The target is a glycoside hydrolase family protein from an unclassified Methylobacterium, possibly a single domain of it.

Target sequence: MLVKALGEFAGASVEKCITREILDPTYVAFLDLAYNIGSGAFCRSTVVRKFNAGDRRGACDALLLFNKAGGKVIPGLTARRERERALCLKGI

Starting minibinder sequence: DIRDEAKSIKRNADLKGISRMVSGLTTAFKNIKTLPRSRRRLIVKNLGASILENFLGFFERREAAGKLTPEERRIMERTKRALKLAAAAQ

Structure prediction before any mutation:
Amino acid sequence: MLVKALGEFAGASVEKCITREILDPTYVAFLDLAYNIGSGAFCRSTVVRKFNAGDRRGACDALLLFNKAGGKVIPGLTARRERERALCLKGI
Amino acid sequence: DIRDEAKSIKRNADLKGISRMVSGLTTAFKNIKTLPRSRRRLIVKNLGASILENFLGFFERREAAGKLTPEERRIMERTKRALKLAAAAQ
């Protein structure tokens, strides 16, 4: 049930705005970002723009841009984005 | 203040959702090896851990501010136990 619900969130957020073949590590990294910033913001992001243009490494690097809460850089978000980037790169 | 009341109502609804998610992730990590090596298993290992880290951070900030309620403390402790299971599943 929980895994199914997370998959349905992914269909509503990641899969609907990604236009190129995507491998599981990159997909899960994107799903993690979409969970944290919302599906609308994810689909409008530099991450999606670069990925759909074929710039897979640039998309993974762009995950690092999402390290702020309330306008402030948050070290915990930076660490999470770095883990997401590492995961993302495994699927390019 | 209407804004303060709206924030309280939203926070209470979020707490119920957090509790439900912590329970689901606890079960998922306890049974992680029964999931096939697949997108779903990778989702649980990575997104699941990230979600639990968010919840713990939220509770720890409320504890530091002296605002942690007894119910929030019970959920925080469940979140800590789920994170131990997540670490063991790596």

All structures and binding changes described here are computed predictions, not laboratory measurements.

## Design 1: position 53

If the starting binder takes on p.Glu53Trp, its engagement with the target will likely be greatly enhanced. Glu53, in the binder's third helix, forms a salt bridge with target Arg83, whereas tryptophan only grazes target Arg80. The binder shifts: its Ile43 reaches target Ala10 and its Val44 reaches target Leu6, while its Arg39 no longer packs against target Asp24. The benefit plausibly comes from this new hydrophobic seating more than from the ring's own contact. This design becomes the current lead.

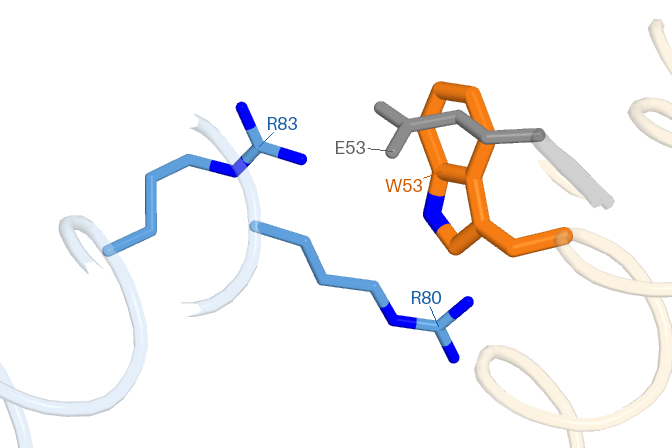
The p.Glu53Trp change near target Arg80 and Arg83, with the old side chain in gray, the new one in orange and target residues in blue. These views use one predicted model apiece and draw its polar contacts as dashes; the description keeps to bonds found in a majority of the models.

## Design 2: position 5

One would expect the p.Glu5Ser variant to bind much more weakly than the current lead. Glu5, in the binder's first helix, has no lasting contact with the target. Serine brushes target Ala5, and the binder moves. Serine favors helices less than glutamate does, which may matter, but the contacts do not explain so large a loss.

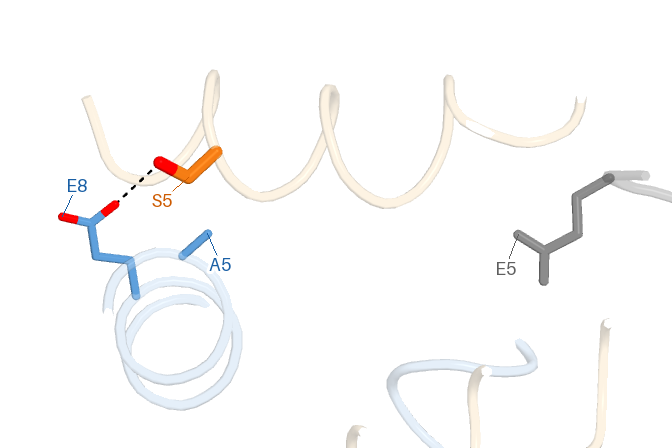
The p.Glu5Ser change near target Ala5 and Glu8, with the old binder laid onto the new pose.

## Design 3: position 24

The p.Gly24Ile variant is predicted to perform far worse against the target than the current lead. Gly24, in the binder's second helix, lies just within reach of target Leu2. With isoleucine, the binder can no longer be placed reliably. A bulky, branched side chain may not fit where glycine allows a close approach.

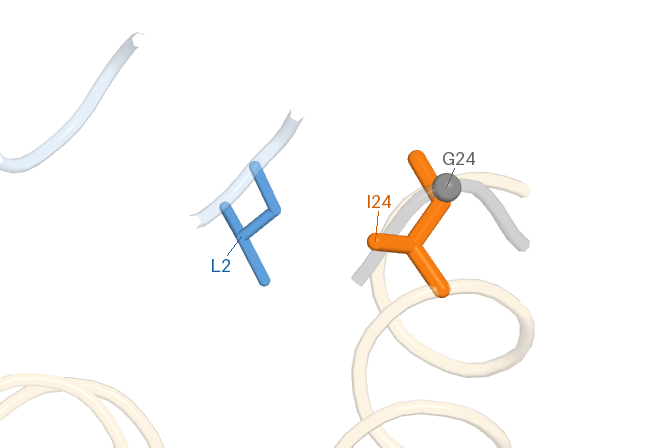
The p.Gly24Ile change beside target Leu2.

## Design 4: position 46

With p.Asn46Tyr, the binder's engagement will likely be impaired. Asn46, in its third helix, rests against target Val28, and tyrosine keeps that contact while reaching target Leu87. However, the binder shifts, separating its Leu35 from target Val3 and its Val44 from target Leu6. The ring's added reach apparently does not make up for this displacement, and the current lead stands.

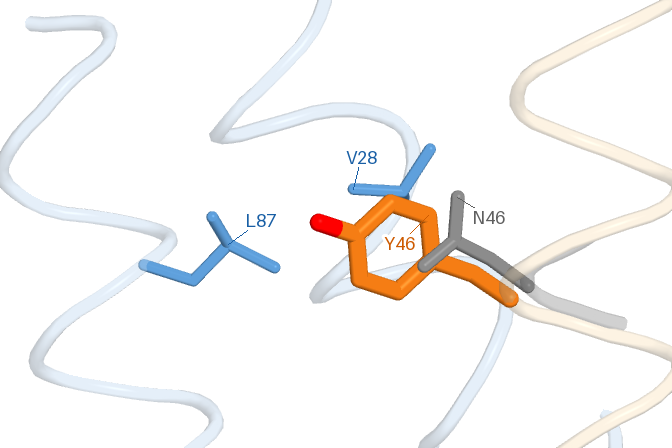
The p.Asn46Tyr change with target Val28 and Leu87.

## Design 5: position 39

Compared with the current lead, p.Arg39Tyr is expected to bind far more weakly. Arg39, in the binder's third helix, hydrogen-bonds to the backbone of target Ile22, forms a salt bridge with target Asp24 and lies against target Tyr27. With tyrosine, no dependable binding arrangement emerges. A neutral ring cannot supply the charge pairing, which probably helps anchor this helix.

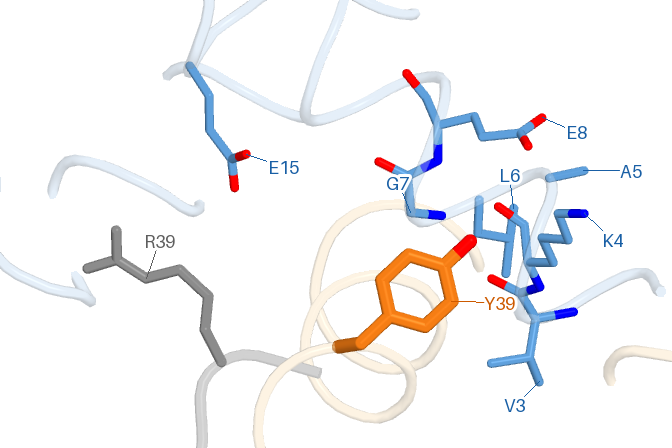
The p.Arg39Tyr variant laid onto the earlier design's pose, near target Val3 through Glu8 and Glu15.

## Design 6: position 1

In prediction, p.Asp1Tyr fares far worse than the current lead. Asp1, at the binder's amino terminus, holds no steady contact with the target. Tyrosine finds target Phe66, while the backbone hydrogen bond between binder Ser50 and target Arg80 disappears. The new aromatic contact brings no net benefit, though these changes hardly account for the size of the drop.

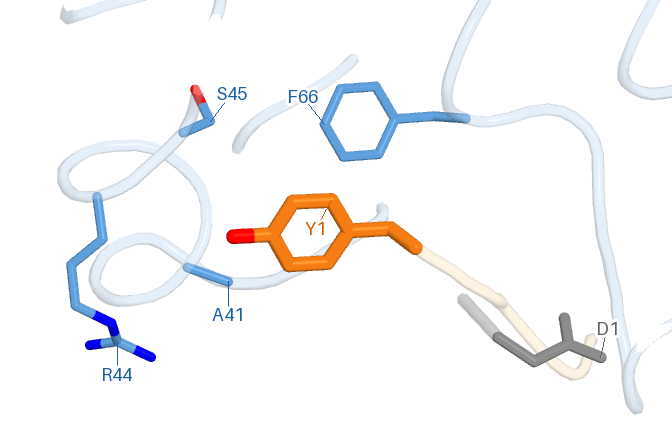
The p.Asp1Tyr change near target Ala41, Arg44, Ser45 and Phe66, with the old binder laid onto the new pose.

## Design 7: position 53

If the binder takes on p.Trp53Asp, its engagement will likely be severely impaired. Trp53 only skims target Arg80, yet with aspartate the binder's placement becomes uncertain. An acid might seem well suited to the nearby target arginines, but both aspartate and the original glutamate trail tryptophan. This suggests that bulk or neutrality here matters more than charge pairing.

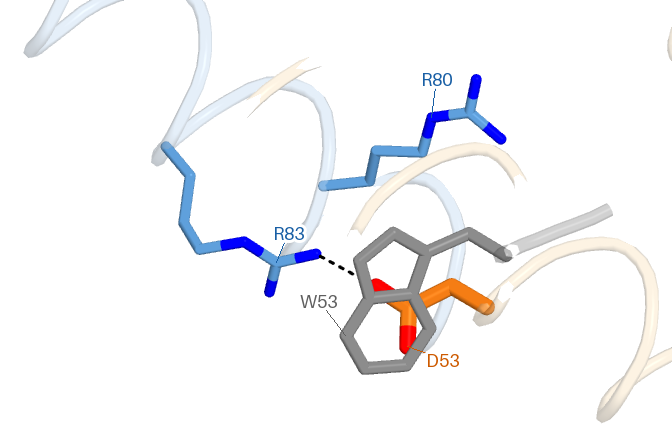
The p.Trp53Asp change near target Arg80 and Arg83.

## Design 8: position 39

One would expect p.Arg39Ala to bind much less tightly than the current lead. Alanine removes the side chain that reaches target Ile22, Asp24 and Tyr27, and the modelled complex becomes unreliable. Since a small residue fares poorly just as tyrosine does, the likely problem is the loss of arginine's interactions and not merely crowding.

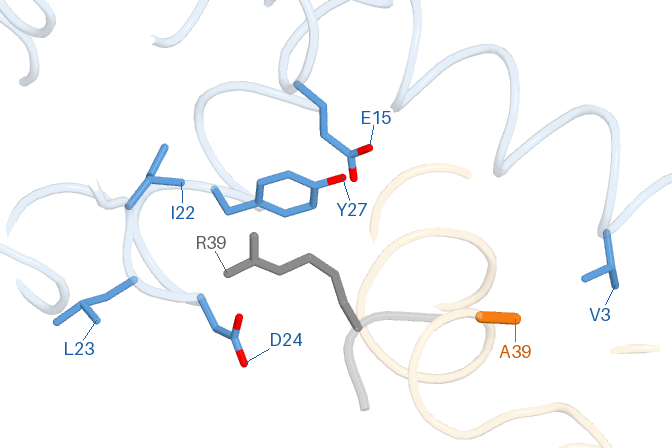
The p.Arg39Ala variant laid onto the earlier design's pose, near target Glu15, Ile22, Asp24 and Tyr27.

## Design 9: position 1

Against the target, p.Asp1Glu is computed to perform far below the current lead. The binder's Asp1 has no persistent partner on the target, and glutamate keeps its charge while adding only a methylene group. Even so, no trustworthy placement results. The contacts offer no explanation.

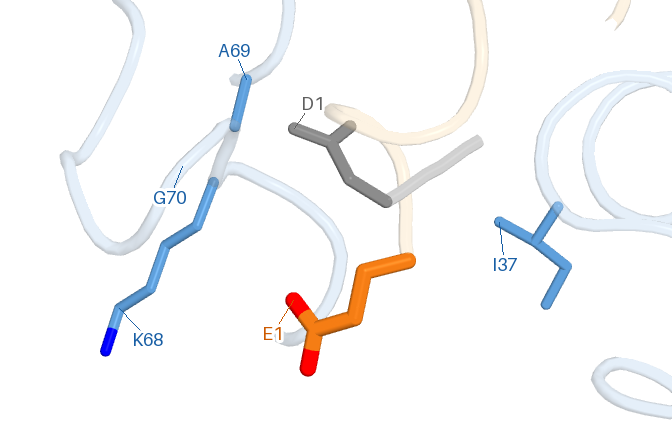
The p.Asp1Glu variant laid onto the earlier design's pose, near target Ile37, Lys68, Ala69 and Gly70.

## Design 10: position 51

Introducing p.Ile51Leu will likely weaken engagement sharply. Ile51, in the binder's third helix, sits against the ring of target Tyr35, and with leucine the binding geometry is left in doubt. The two side chains are equal in size and similarly hydrophobic, so the fit may depend on isoleucine's branching close to the backbone.

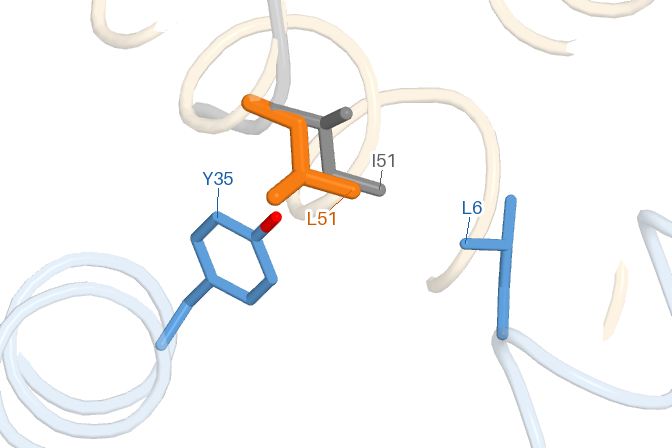
The p.Ile51Leu variant laid onto the earlier design's pose, near target Leu6 and Tyr35.

## Design 11: position 54

One would expect p.Asn54Asp to bind much more tightly than the current lead. Asn54, in the binder's third helix, hydrogen-bonds to target Asn36 and Arg80. Aspartate instead forms a salt bridge with Arg80, and both hydrogen-bonds to and rests against target Tyr35. The first helix also engages, with binder Ile2 meeting target Leu2 and Ala5, and binder Arg3 meeting target Tyr35. Binder Met21 loses target Leu2, and binder Ser50 loses its backbone hydrogen bond with target Arg80.

Adding a charge with almost no change in shape seems to suit this spot beside an arginine, and the first helix may contribute too. This design becomes the current lead, carrying Trp53 and Asp54 forward.

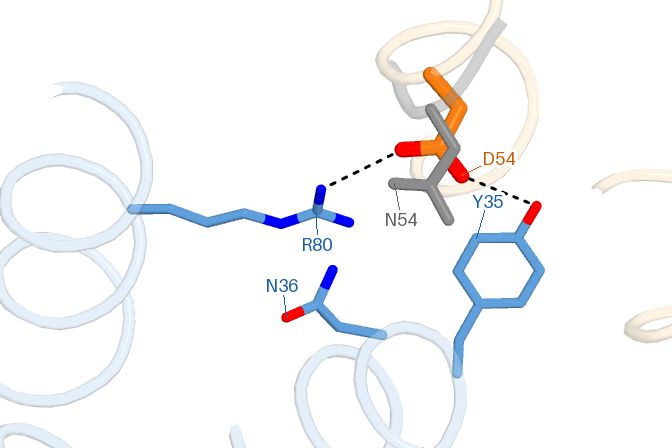
The p.Asn54Asp change with target Tyr35, Asn36 and Arg80.

## Design 12: position 46

Made alongside Asp54, p.Asn46Tyr is predicted to perform on par with the current lead. Tyrosine touches target Val28, as asparagine does, but this time has no contact with target Leu87. Binder Val44 again loses target Leu6, though the binder stays in place. The ring's cost thus seems to depend on the surrounding design. It helps in neither setting, and Asn46 stays.

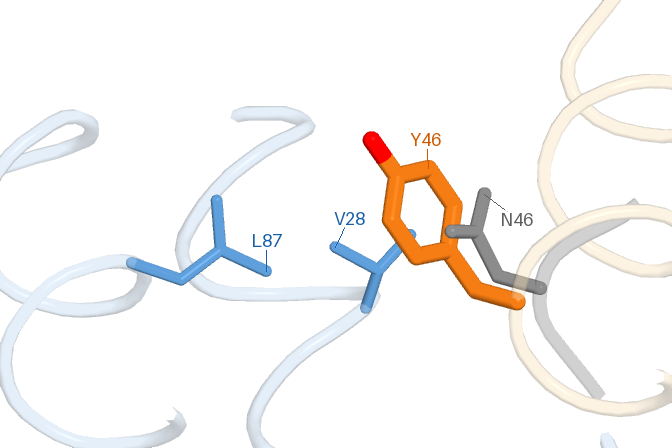
The p.Asn46Tyr change in the Asp54 background, near target Val28 and Leu87.

## Design 13: position 53

If the binder reverts through p.Trp53Glu, its engagement will likely be strongly impaired. In the current lead, Trp53 has no consistent target contact, whereas glutamate forms salt bridges with target Arg80 and Arg83. Meanwhile, binder Asp54 stops packing against target Tyr35. An acid at 53 may draw the helix toward the arginines and away from a better seat, which would fit the earlier results here. Added salt bridges need not improve a design.

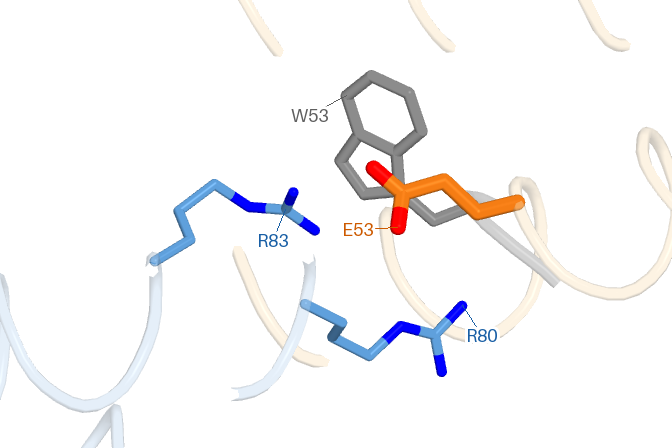
The p.Trp53Glu change with target Arg80 and Arg83.

## Design 14: position 39

Relative to the current lead, p.Arg39Trp is expected to bind far more weakly. The binder's arginine still ties together target Ile22, Asp24 and Tyr27, and with tryptophan no clear docking position is found. A large ring offers surface for packing, but apparently cannot replace a flexible, positively charged hydrogen-bond donor.

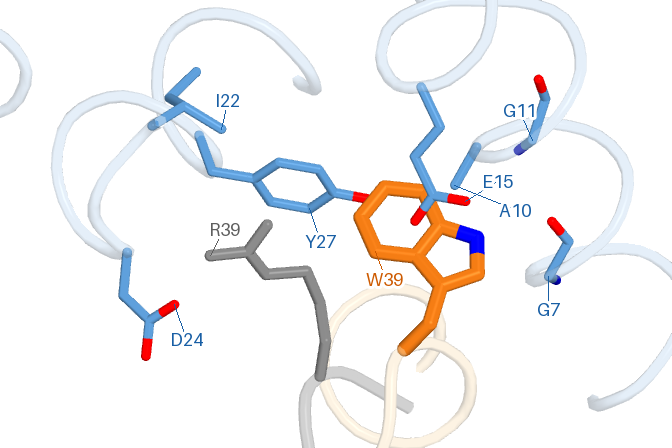
The p.Arg39Trp variant laid onto the earlier design's pose, near target Glu15, Ile22, Asp24 and Tyr27.

## Design 15: position 38

The p.Ser38Glu variant is predicted to perform about as well as the current lead. Position 38 lies in the binder loop just before the third helix, and neither serine nor glutamate keeps contact with the target. The added charge probably faces solvent. With no clear gain, Ser38 is retained.

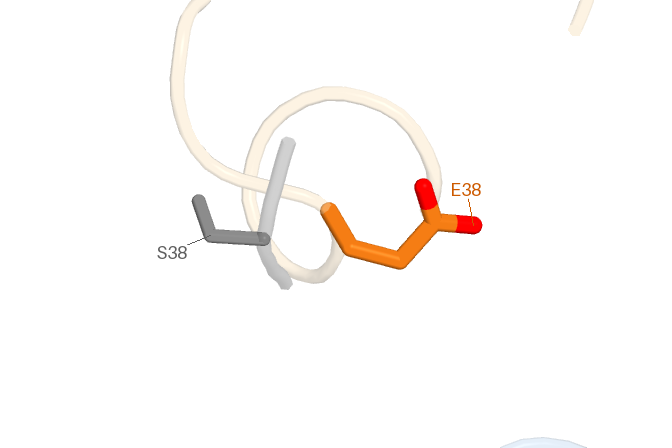
The p.Ser38Glu change, with no target residue close enough to be drawn.

## Design 16: position 39

If the Asp54-bearing lead takes on p.Arg39Tyr, its engagement will likely be greatly reduced. Giving up arginine's contacts with target Ile22, Asp24 and Tyr27 again leaves the binder without a credible placement. The salt bridge at the other end of the helix does not appear to compensate.

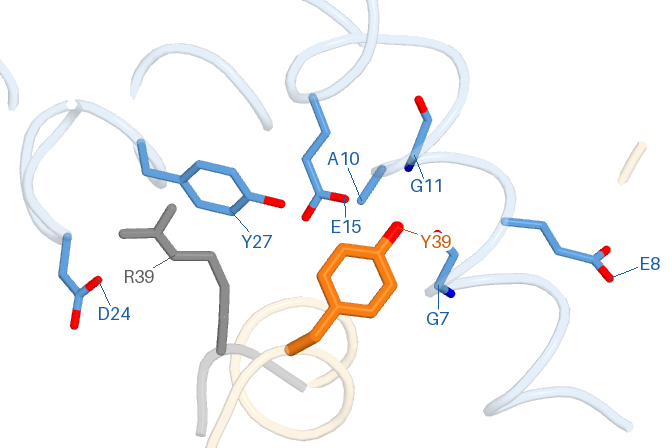
The p.Arg39Tyr variant in the Asp54 background, laid onto the earlier design's pose near target Glu15, Asp24 and Tyr27.

## Design 17: position 43

One would expect p.Ile43Leu to bind much more weakly than the current lead. Ile43, in the binder's third helix, nestles among target Leu6, Ala10 and Tyr27. With leucine, the prediction cannot settle the complex with confidence. As at position 51, this hydrophobic surface seems to select for side-chain shape.

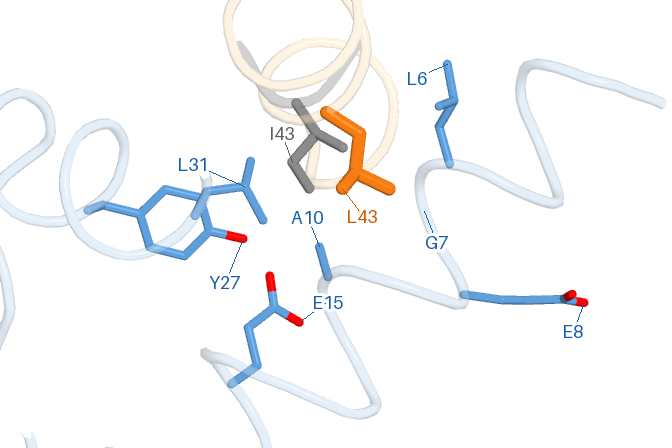
The p.Ile43Leu variant laid onto the earlier design's pose, near target Leu6, Ala10, Tyr27 and Leu31.

## Design 18: position 2

Against the target, p.Ile2Glu is predicted to do far worse than the current lead. Ile2, in the binder's first helix, covers target Leu2, Ala5 and Leu6, and with glutamate the binder's position becomes doubtful. A carboxylate is costly to bury against nonpolar residues, which probably explains the loss.

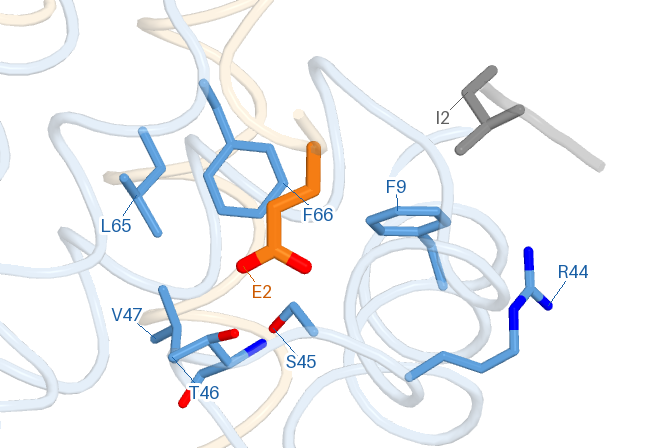
The p.Ile2Glu variant laid onto the earlier design's pose, near target Phe9, Arg44, Val47, Leu65 and Phe66.

## The overall best design and its interface

The best overall is design 11, p.Glu53Trp/p.Asn54Asp. It is predicted to bind far better than the starting binder, with a confidently modelled interface.

Final sequence: DIRDEAKSIKRNADLKGISRMVSGLTTAFKNIKTLPRSRRRLIVKNLGASILWDFLGFFERREAAGKLTPEERRIMERTKRALKLAAAAQ

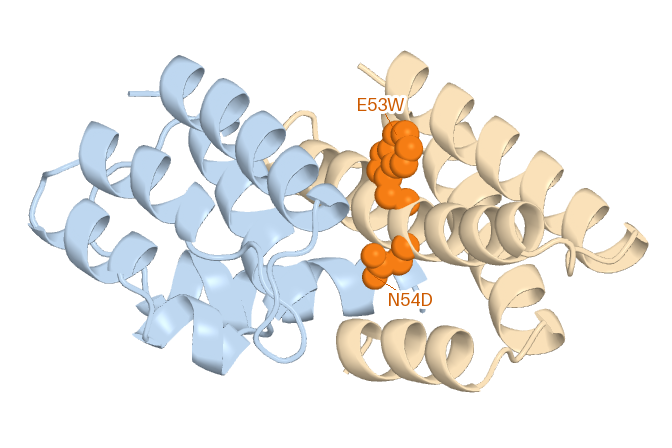
The whole final complex, with the target in pale blue, the binder in pale orange and the side chains changed by p.Glu53Trp/p.Asn54Asp as orange spheres.

The predictions favor a binder whose third helix lies along the target's hydrophobic surface, held by a salt bridge near each end. At one end, they favor binder Arg39, which engages target Ile22, Asp24 and Tyr27, over alanine, tyrosine or tryptophan. At the other, they favor binder Asp54 over asparagine, against target Tyr35 and Arg80. Next door at 53, they prefer tryptophan to either acid, despite its lack of steady contact.

Between these anchors, they favor isoleucine over leucine at binder positions 43, against target Leu6, Ala10 and Tyr27, and 51, against target Tyr35. In the first helix, they favor hydrophobic Ile2 over an acid, facing target Leu2, Ala5 and Leu6. Other contacts are modelled but untested by substitution: binder Val44 and Leu47 meet target Leu6, binder Leu42 meets target Val28, binder Ser50 hydrogen-bonds to target Asp32, and binder Arg3 hydrogen-bonds to the backbone of target Tyr35 and Asn36.

The predictions argue against bulk at binder Gly24, and against the replacements tried for Asp1 and Glu5, although the contacts leave the latter losses unexplained. Tyrosine at binder position 46 is neutral at best, and glutamate at 38 is tolerated without benefit. Overall, they favor preserving the hydrophobic fit and the anchors at 39 and 54 over adding contacts at the edges.